# Mutating a minibinder against an Achromobacter LexA-domain protein

The target is a LexA repressor DNA-binding domain-containing protein from Achromobacter.

Target sequence: MAHAAQHQAPAAAPKRSTLPLTRRQHEILAFIEMSIKLCGIPPSRVEIAEAFGFRSPNAAEDHLKALHRKGAIDLVPGIARGIRLPSPPSPMWKQP

Starting binder: MSEEEEEIEREFMKKAARYFEGHFRESPNRKDLIEEIIAAIRKSGSSRKVNLRILKPLISALSNGEDDPNRVLRMFIRELEENR

The predicted pose of the binder on its target:
């Protein structure tokens, strides 16, 4: 039953109203995370646009800026693949 | 994209579709499963473009949140490695 308890605990995440990431934004964030794990480098805007069916890399850029504004990623100016994942925000106490 | 890469992507999409129809419900450590998927995709020899396209349906399945995402990834890793 640990799954059910953990699954229910997410009520702590969004709650007010329009919190924080849309479903699409969660998917893009996961894509970035796994792309770094798989290839060692983050995806380009073109690659994000192709993966998600966006009309242009500018649409992908808008999503990235929204993710950055919400603290889910860091954007590095002037770097072509300048997307970085921030450290987890939790208190870095030793957790099992 | 070459014909080999198209075949790899097509086989991945077939496995993903079958995987989500008969999903599996045990869940080991999610981090280990993600690392195993990454290793399996690397062993396939696919290009970066194909690798990134393989990730999208996995992420969609995990993001739907109805099933344990670790179980989904585990089943998928197994199928990729058996196909190697």
């Amino acid at each position: 039953m640990a799954h059910a308890a953990q699954h229910q605990a997410p009520a702590a995440a969004p709650k007010r109203s329009t919190l924080p990431l849309t479903r699409r934004q969660h998917e893009i964030l996961a894509f970035i995370e796994m792309s770094i794990k798989l290839c060692g480098i983050p995806p380009s805007r073109v690659e994000i646009a192709e993966a998600f069916g966006f009309r242009s890399p500018n649409a992908a850029e808008d999503h990235l800026k929204a993710l950055h504004r919400k603290g889910a990623i860091d954007l590095v100016p002037g770097i072509a693949r300048g997307i970085r994942l921030p450290s987890p925000p939790s208190p870095m106490w030793k957790q099992p | 994209m070459s014909e080999e890469e198209e075949e790899i992507e097509r086989e991945f999409m077939k496995k993903a579709a079958r995987y989500f129809e008969g999903h599996f419900r045990e869940s080991p450590n999610r981090k280990d499963l993600i690392e195993e998927i990454i290793a399996a995709i690397r062993k396939s020899g696919s290009s970066r473009k194909v690798n990134l396209r393989i990730l999208k349906p996995l992420i969609s399945a995990l993001s739907n949140g109805e099933d344990d995402p670790n179980r989904v990834l585990r089943m998928f890793i197994r199928e990729l490695e058996e196909n190697r």

All structures and changes in binding described here are predictions, and none has been measured.

1. What does L55A, in the binder's third helix, do to the starting design? The modelled interaction gets weaker, so the start remains the current lead. Alanine removes most of a hydrophobic side chain, but neither design is placed reliably on the target, so no particular contact can explain the result.

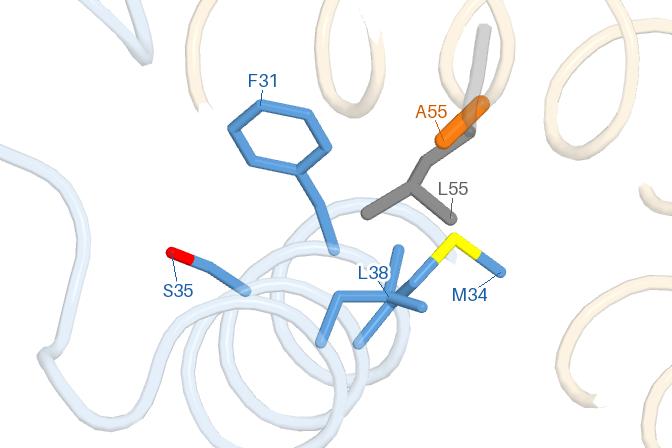
L55A, with the old side chain in gray, the new one in orange, and target residues F31, M34, S35 and L38 in blue. The close-ups each come from a single predicted structure, whose polar contacts are dashed; the text follows the consensus of the predictions, so the two can differ.

2. How does I38L/S60R, in helices 2 and 3, compare? It is superior by the score and becomes the current lead. A well-defined complex emerges, with binder L38 resting against target K37 and binder R60 making no lasting contact. The leucine's shape may suit this surface better, though the two mutations are not tested separately.

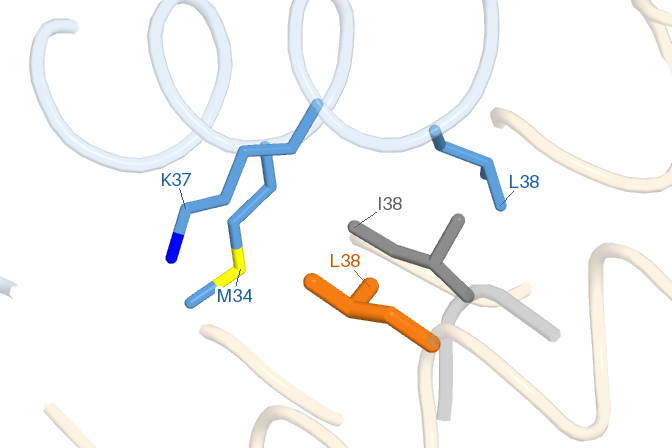
I38L beside target M34, K37 and L38.

3. What follows from E35Q/R48L/L58E/I59Y? The combination is computed to be very unfavorable, and the binder's placement becomes uncertain. In the current lead, binder E35 forms a salt bridge with target K37. Binder R48 pairs with target E47, hydrogen-bonds to the P42 backbone and lies along C39 and I41. Binder L58 touches target M34, while binder I59 sits against target E27, A30 and F31. The variant removes both interacting charges, puts an acid at a hydrophobic contact and adds a bulky ring, any of which could contribute.

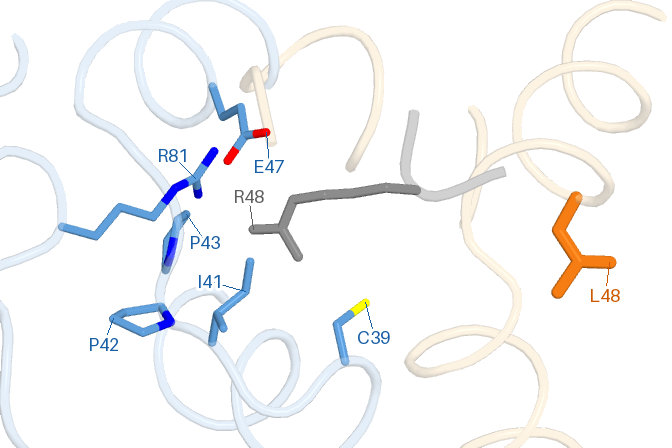
R48L, overlaid on the earlier design's pose, with target C39, I41, P42, E47 and R81.

4. What is the effect of I34V in helix 2? The modelled interaction gets stronger, and the mutation is kept. Isoleucine only grazes target M34, whereas the smaller valine settles against target W93, and binder I59 gains a contact with target M34. Losing a methyl group may let both helices seat more closely.

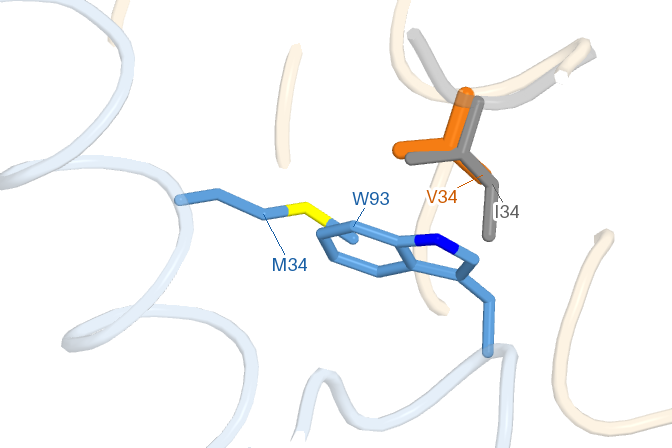
I34V with target M34 and W93.

5. How does the binder respond to Y19E/D32R, in helices 1 and 2? This variant is far inferior by the score and is dropped. Neither original residue touches the target consistently, so contacts do not explain why a reliable complex is no longer predicted. Replacing an aromatic residue and reversing a charge might disturb the binder's own fold.

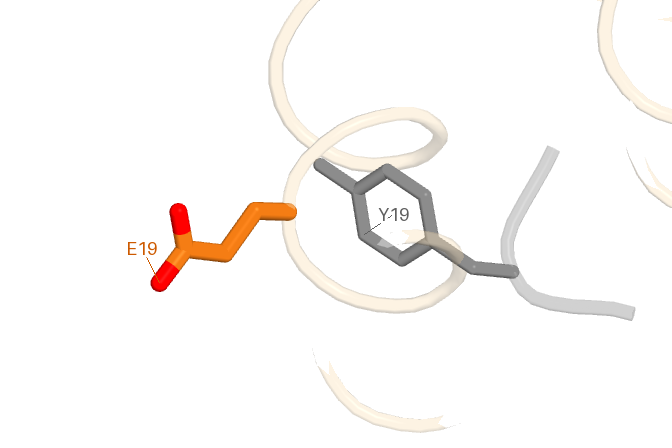
Y19E, overlaid on the earlier design's pose, with no target residue near enough to draw.

6. What happens with K56M in helix 3? The modelled interaction gets much weaker, and the current lead stands. The lysine donates a hydrogen bond to the backbone of target A51, which methionine's side chain cannot do, and the variant has no dependable docking position. This particular design may rely on that bond.

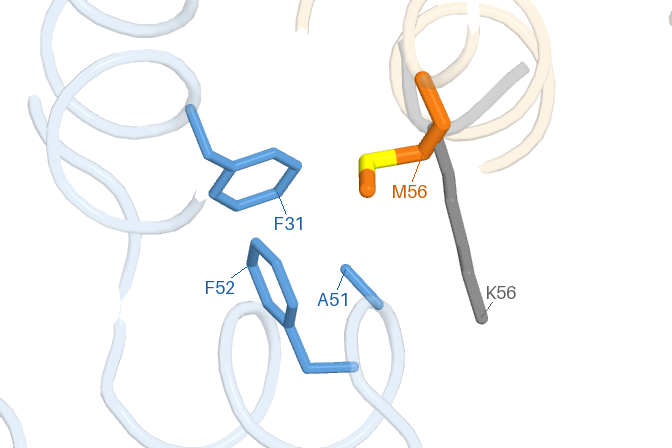
K56M near target F31, A51 and F52.

7. Where does R42A, in helix 2, leave the design? It is computed to be strongly unfavorable and is discarded. Binder R42 hydrogen-bonds to the backbone of target K37. Alanine has neither the reach nor the side-chain donors for this, which may be why the binder no longer takes up a clear position.

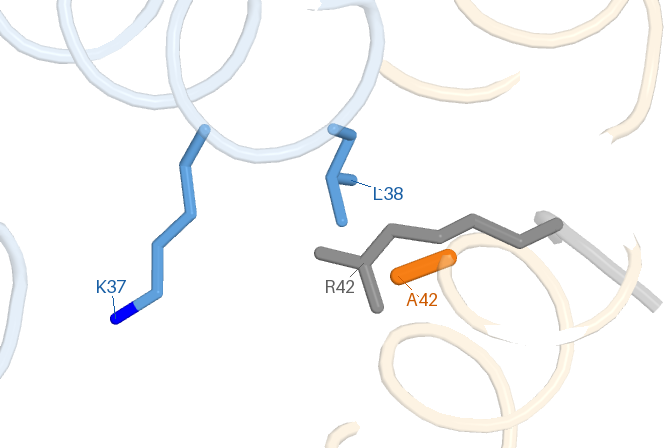
R42A beside target K37 and L38.

8. And K31A, in the same helix? This mutation is computed to be favorable and joins the current lead. The lysine has no consistent partner, but the alanine nestles against target W93 and K94. Binder R30 also gains a hydrogen bond to the target's Q95 backbone, and binder E35 gains packing and a salt bridge with target K94. Removing a long, positive side chain plausibly lets the target's lysine-bearing tail approach.

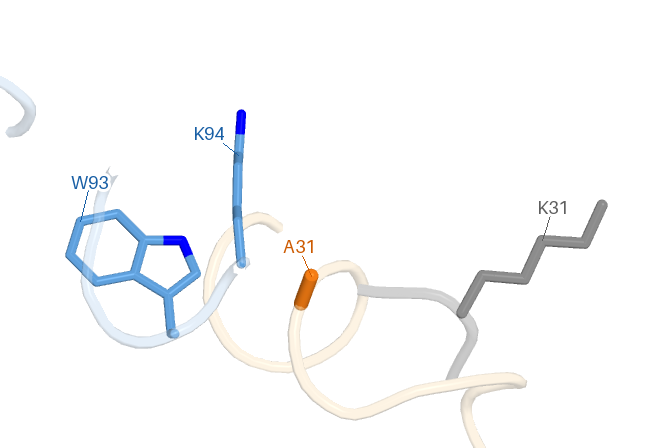
K31A with target W93 and K94, the old binder overlaid on the new pose.

9. With A31 in the binder, what does K56M do? The variant is far inferior by the score, so lysine stays. Binder K56 still bonds to the backbone of target A51 in the current lead, and the methionine variant again cannot be placed with confidence. The added contacts with the target's tail apparently do not compensate.

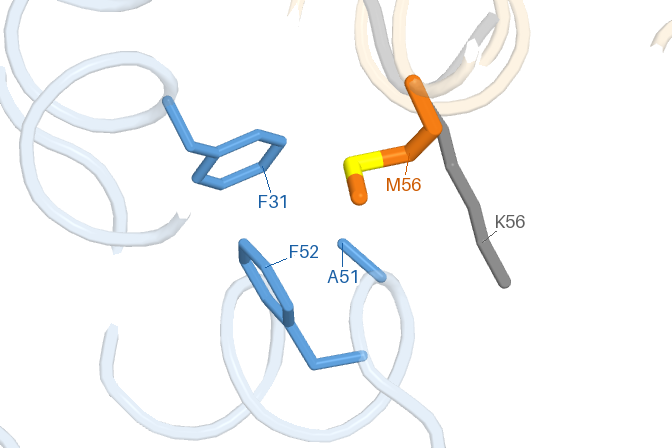
K56M alongside target F31, A51 and F52.

10. How does I59M, in helix 3, fare? The modelled interaction weakens sharply, and the mutation is set aside. Binder I59 fits among target E27, A30, F31 and M34, whereas methionine yields no trustworthy arrangement. Both are hydrophobic, so the site seems to prefer isoleucine's compact, branched shape to a longer, flexible chain.

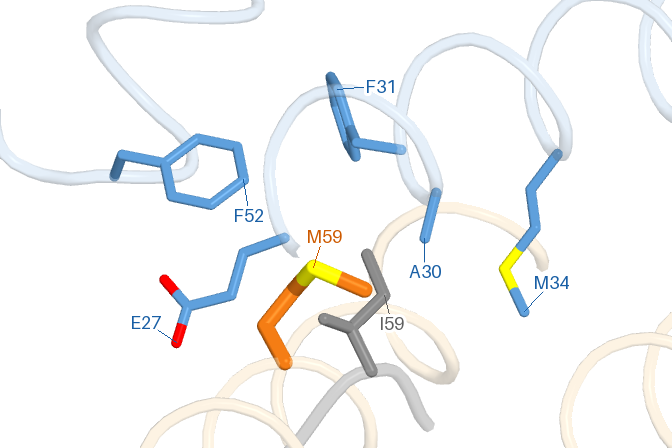
I59M among target E27, A30, F31, M34 and F52.

11. What comes of E35D/N51K, in helices 2 and 3? The pair is superior by the score, and both mutations are carried forward. Binder E35 has salt bridges with target K37 and K94 and a hydrogen bond to W93, while the shorter aspartate only brushes these residues. Binder position 51 skims target L38 and C39 both before and after. With polar contacts lost, the interface offers no clear explanation for the gain.

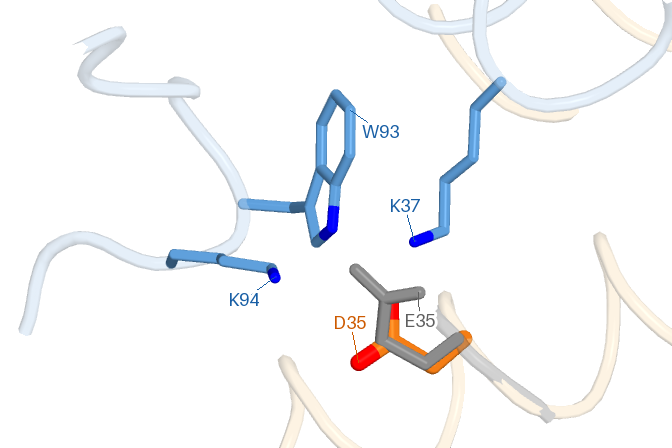
E35D with target K37, W93 and K94.

12. What about R30N/L55F, in the same two helices? The result is computed to be highly unfavorable, leaving the current lead unchanged. Binder R30 bonds to the target's M92 backbone and leans on W93, and asparagine does neither. Binder F55 keeps leucine's contacts with target F31, M34 and L38 and adds S35, which binder L52 ceases to touch. Binder S63 gains a backbone hydrogen bond with target R23. A lost hold on the tail or crowding by the ring could outweigh the additions.

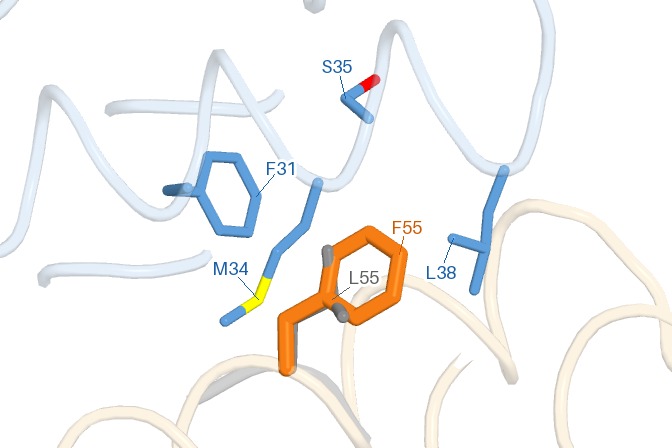
L55F against target F31, M34, S35 and L38.

13. How does L38N/S63G change things? The modelled interaction becomes far weaker, and neither mutation is kept. Binder L38 lies against target M34, K37 and L38, and binder S63 touches and hydrogen-bonds to target E27; the variant has no well-defined placement. Asparagine brings a polar group to a largely greasy patch, while glycine removes a hydroxyl and tends to loosen helices. Either could be responsible.

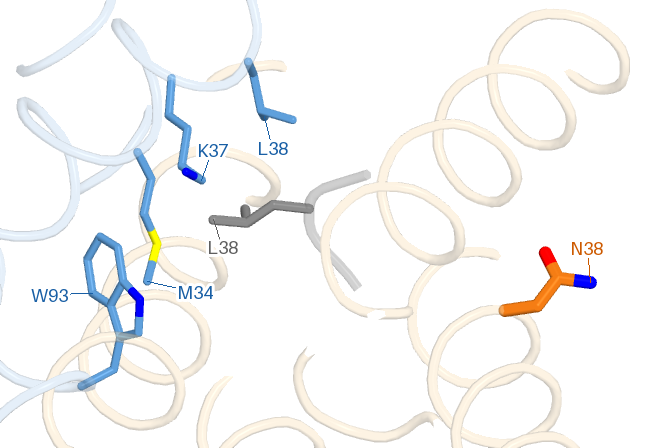
L38N, overlaid on the earlier design's pose, with target M34, K37, L38 and W93.

14. What does R48K/D67G, in helix 3 and a loop, produce? It is markedly inferior by the score and is rejected. Binder K48 keeps the salt bridge to target E47 and the contact with C39, and stays near the like charge of R81. However, it loses arginine's contact with target I41 and bond to the P42 backbone, and binder A31 parts from target K94. This suggests that charge alone is insufficient at position 48, although D67G, which has no stable target contact, may also matter.

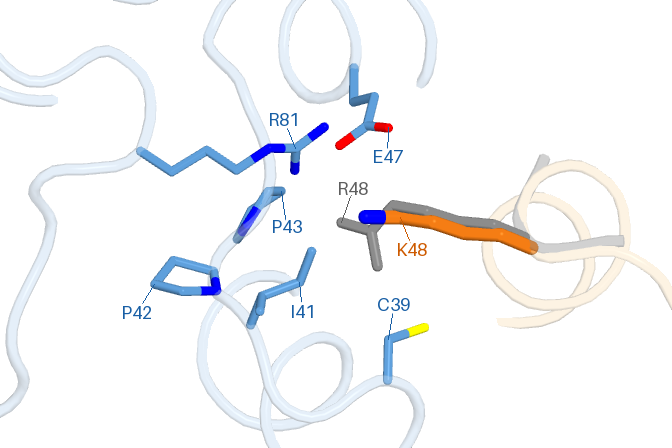
R48K with target C39, I41, P42, E47 and R81.

15. What is the result of K49R, one position along helix 3? The modelled interaction is essentially unchanged, and the current lead keeps its lysine. Arginine forms a salt bridge with target E50 where lysine has no regular partner. Such a pair may gain little over leaving both charges in water.

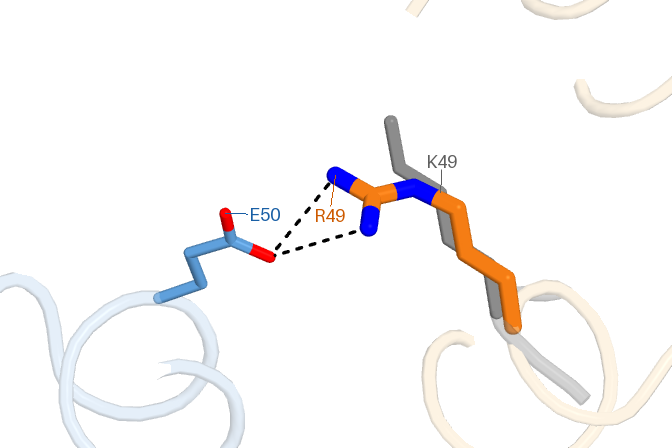
K49R beside target E50.

16. How does L55A behave in the current lead? It is computed to be very unfavorable, so leucine stays. Binder L55 fills the space against target F31, M34 and L38, and with alanine the docking becomes uncertain. A methyl group probably leaves this hydrophobic patch poorly covered.

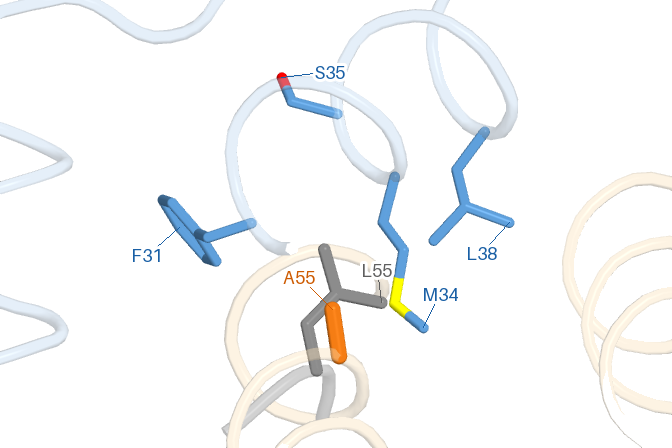
L55A facing target F31, M34, S35 and L38.

17. What does A40I/I54L/K56M/E81R, spread over helices 2 to 4, do? The modelled interaction gets stronger, and the variant becomes the current lead. Binder K56 by now only grazes target A51, without its earlier hydrogen bond, whereas M56 tucks against target F31, A51 and F52. Binder positions 40, 54 and 81 make no persistent target contact before or after. Methionine may be useful here because there is no bond left to lose, or because the accompanying mutations adjust the helix bundle. No single mutation can be given the credit.

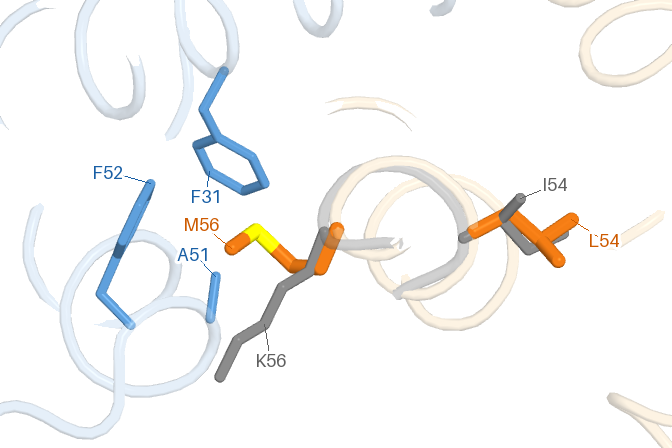
K56M and I54L with target F31, A51 and F52.

This last variant is the best overall, and its modelled interaction is far stronger than that of the start. It carries K31A/I34V/E35D/I38L/A40I/N51K/I54L/K56M/S60R/E81R.

Final binder: MSEEEEEIEREFMKKAARYFEGHFRESPNRADLVDEILAIIRKSGSSRKVKLRLLMPLIRALSNGEDDPNRVLRMFIRELRENR

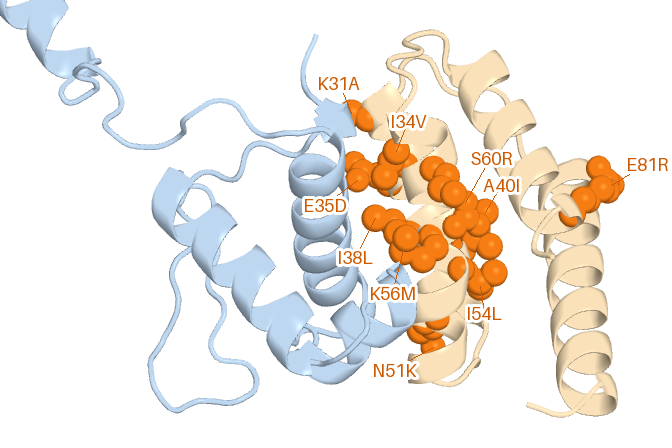
The whole final complex, with the target in pale blue, the binder in pale orange and side chains that differ from the start as orange spheres.

The predictions favor a binder whose third helix lays well-fitted aliphatic side chains over the target's patch around F31, M34 and L38. Binder L55 and I59 are central, flanked by L52 and L58, with L62 reaching target W93. Polar groups hold either end: binder R48 engages target E47 and the P42 backbone, and binder S63 bonds to target E27. Position 56 depends on context, with lysine preferred in the designs where it bonds to target A51, and methionine favored only in a later design alongside other mutations.

On helix 2, the predictions favor leucine at 38, arginine at 42 and small hydrophobic residues at 31 and 34, near target W93. In the final model, binder I41 meets target L38, binder D35 pairs with target K37, and binder R30 bonds to the backbone of the target's tail.

They weigh against alanine at binder positions 42 or 55 and methionine at 59. Less certainly, since these come in combinations, they disfavor aromatic rings at 55 or 59, polar residues at 38 or 58, and replacing R30, R48 or S63. An extra salt bridge need not improve predicted binding, and mutations away from the interface, such as Y19E/D32R, can still weaken it greatly.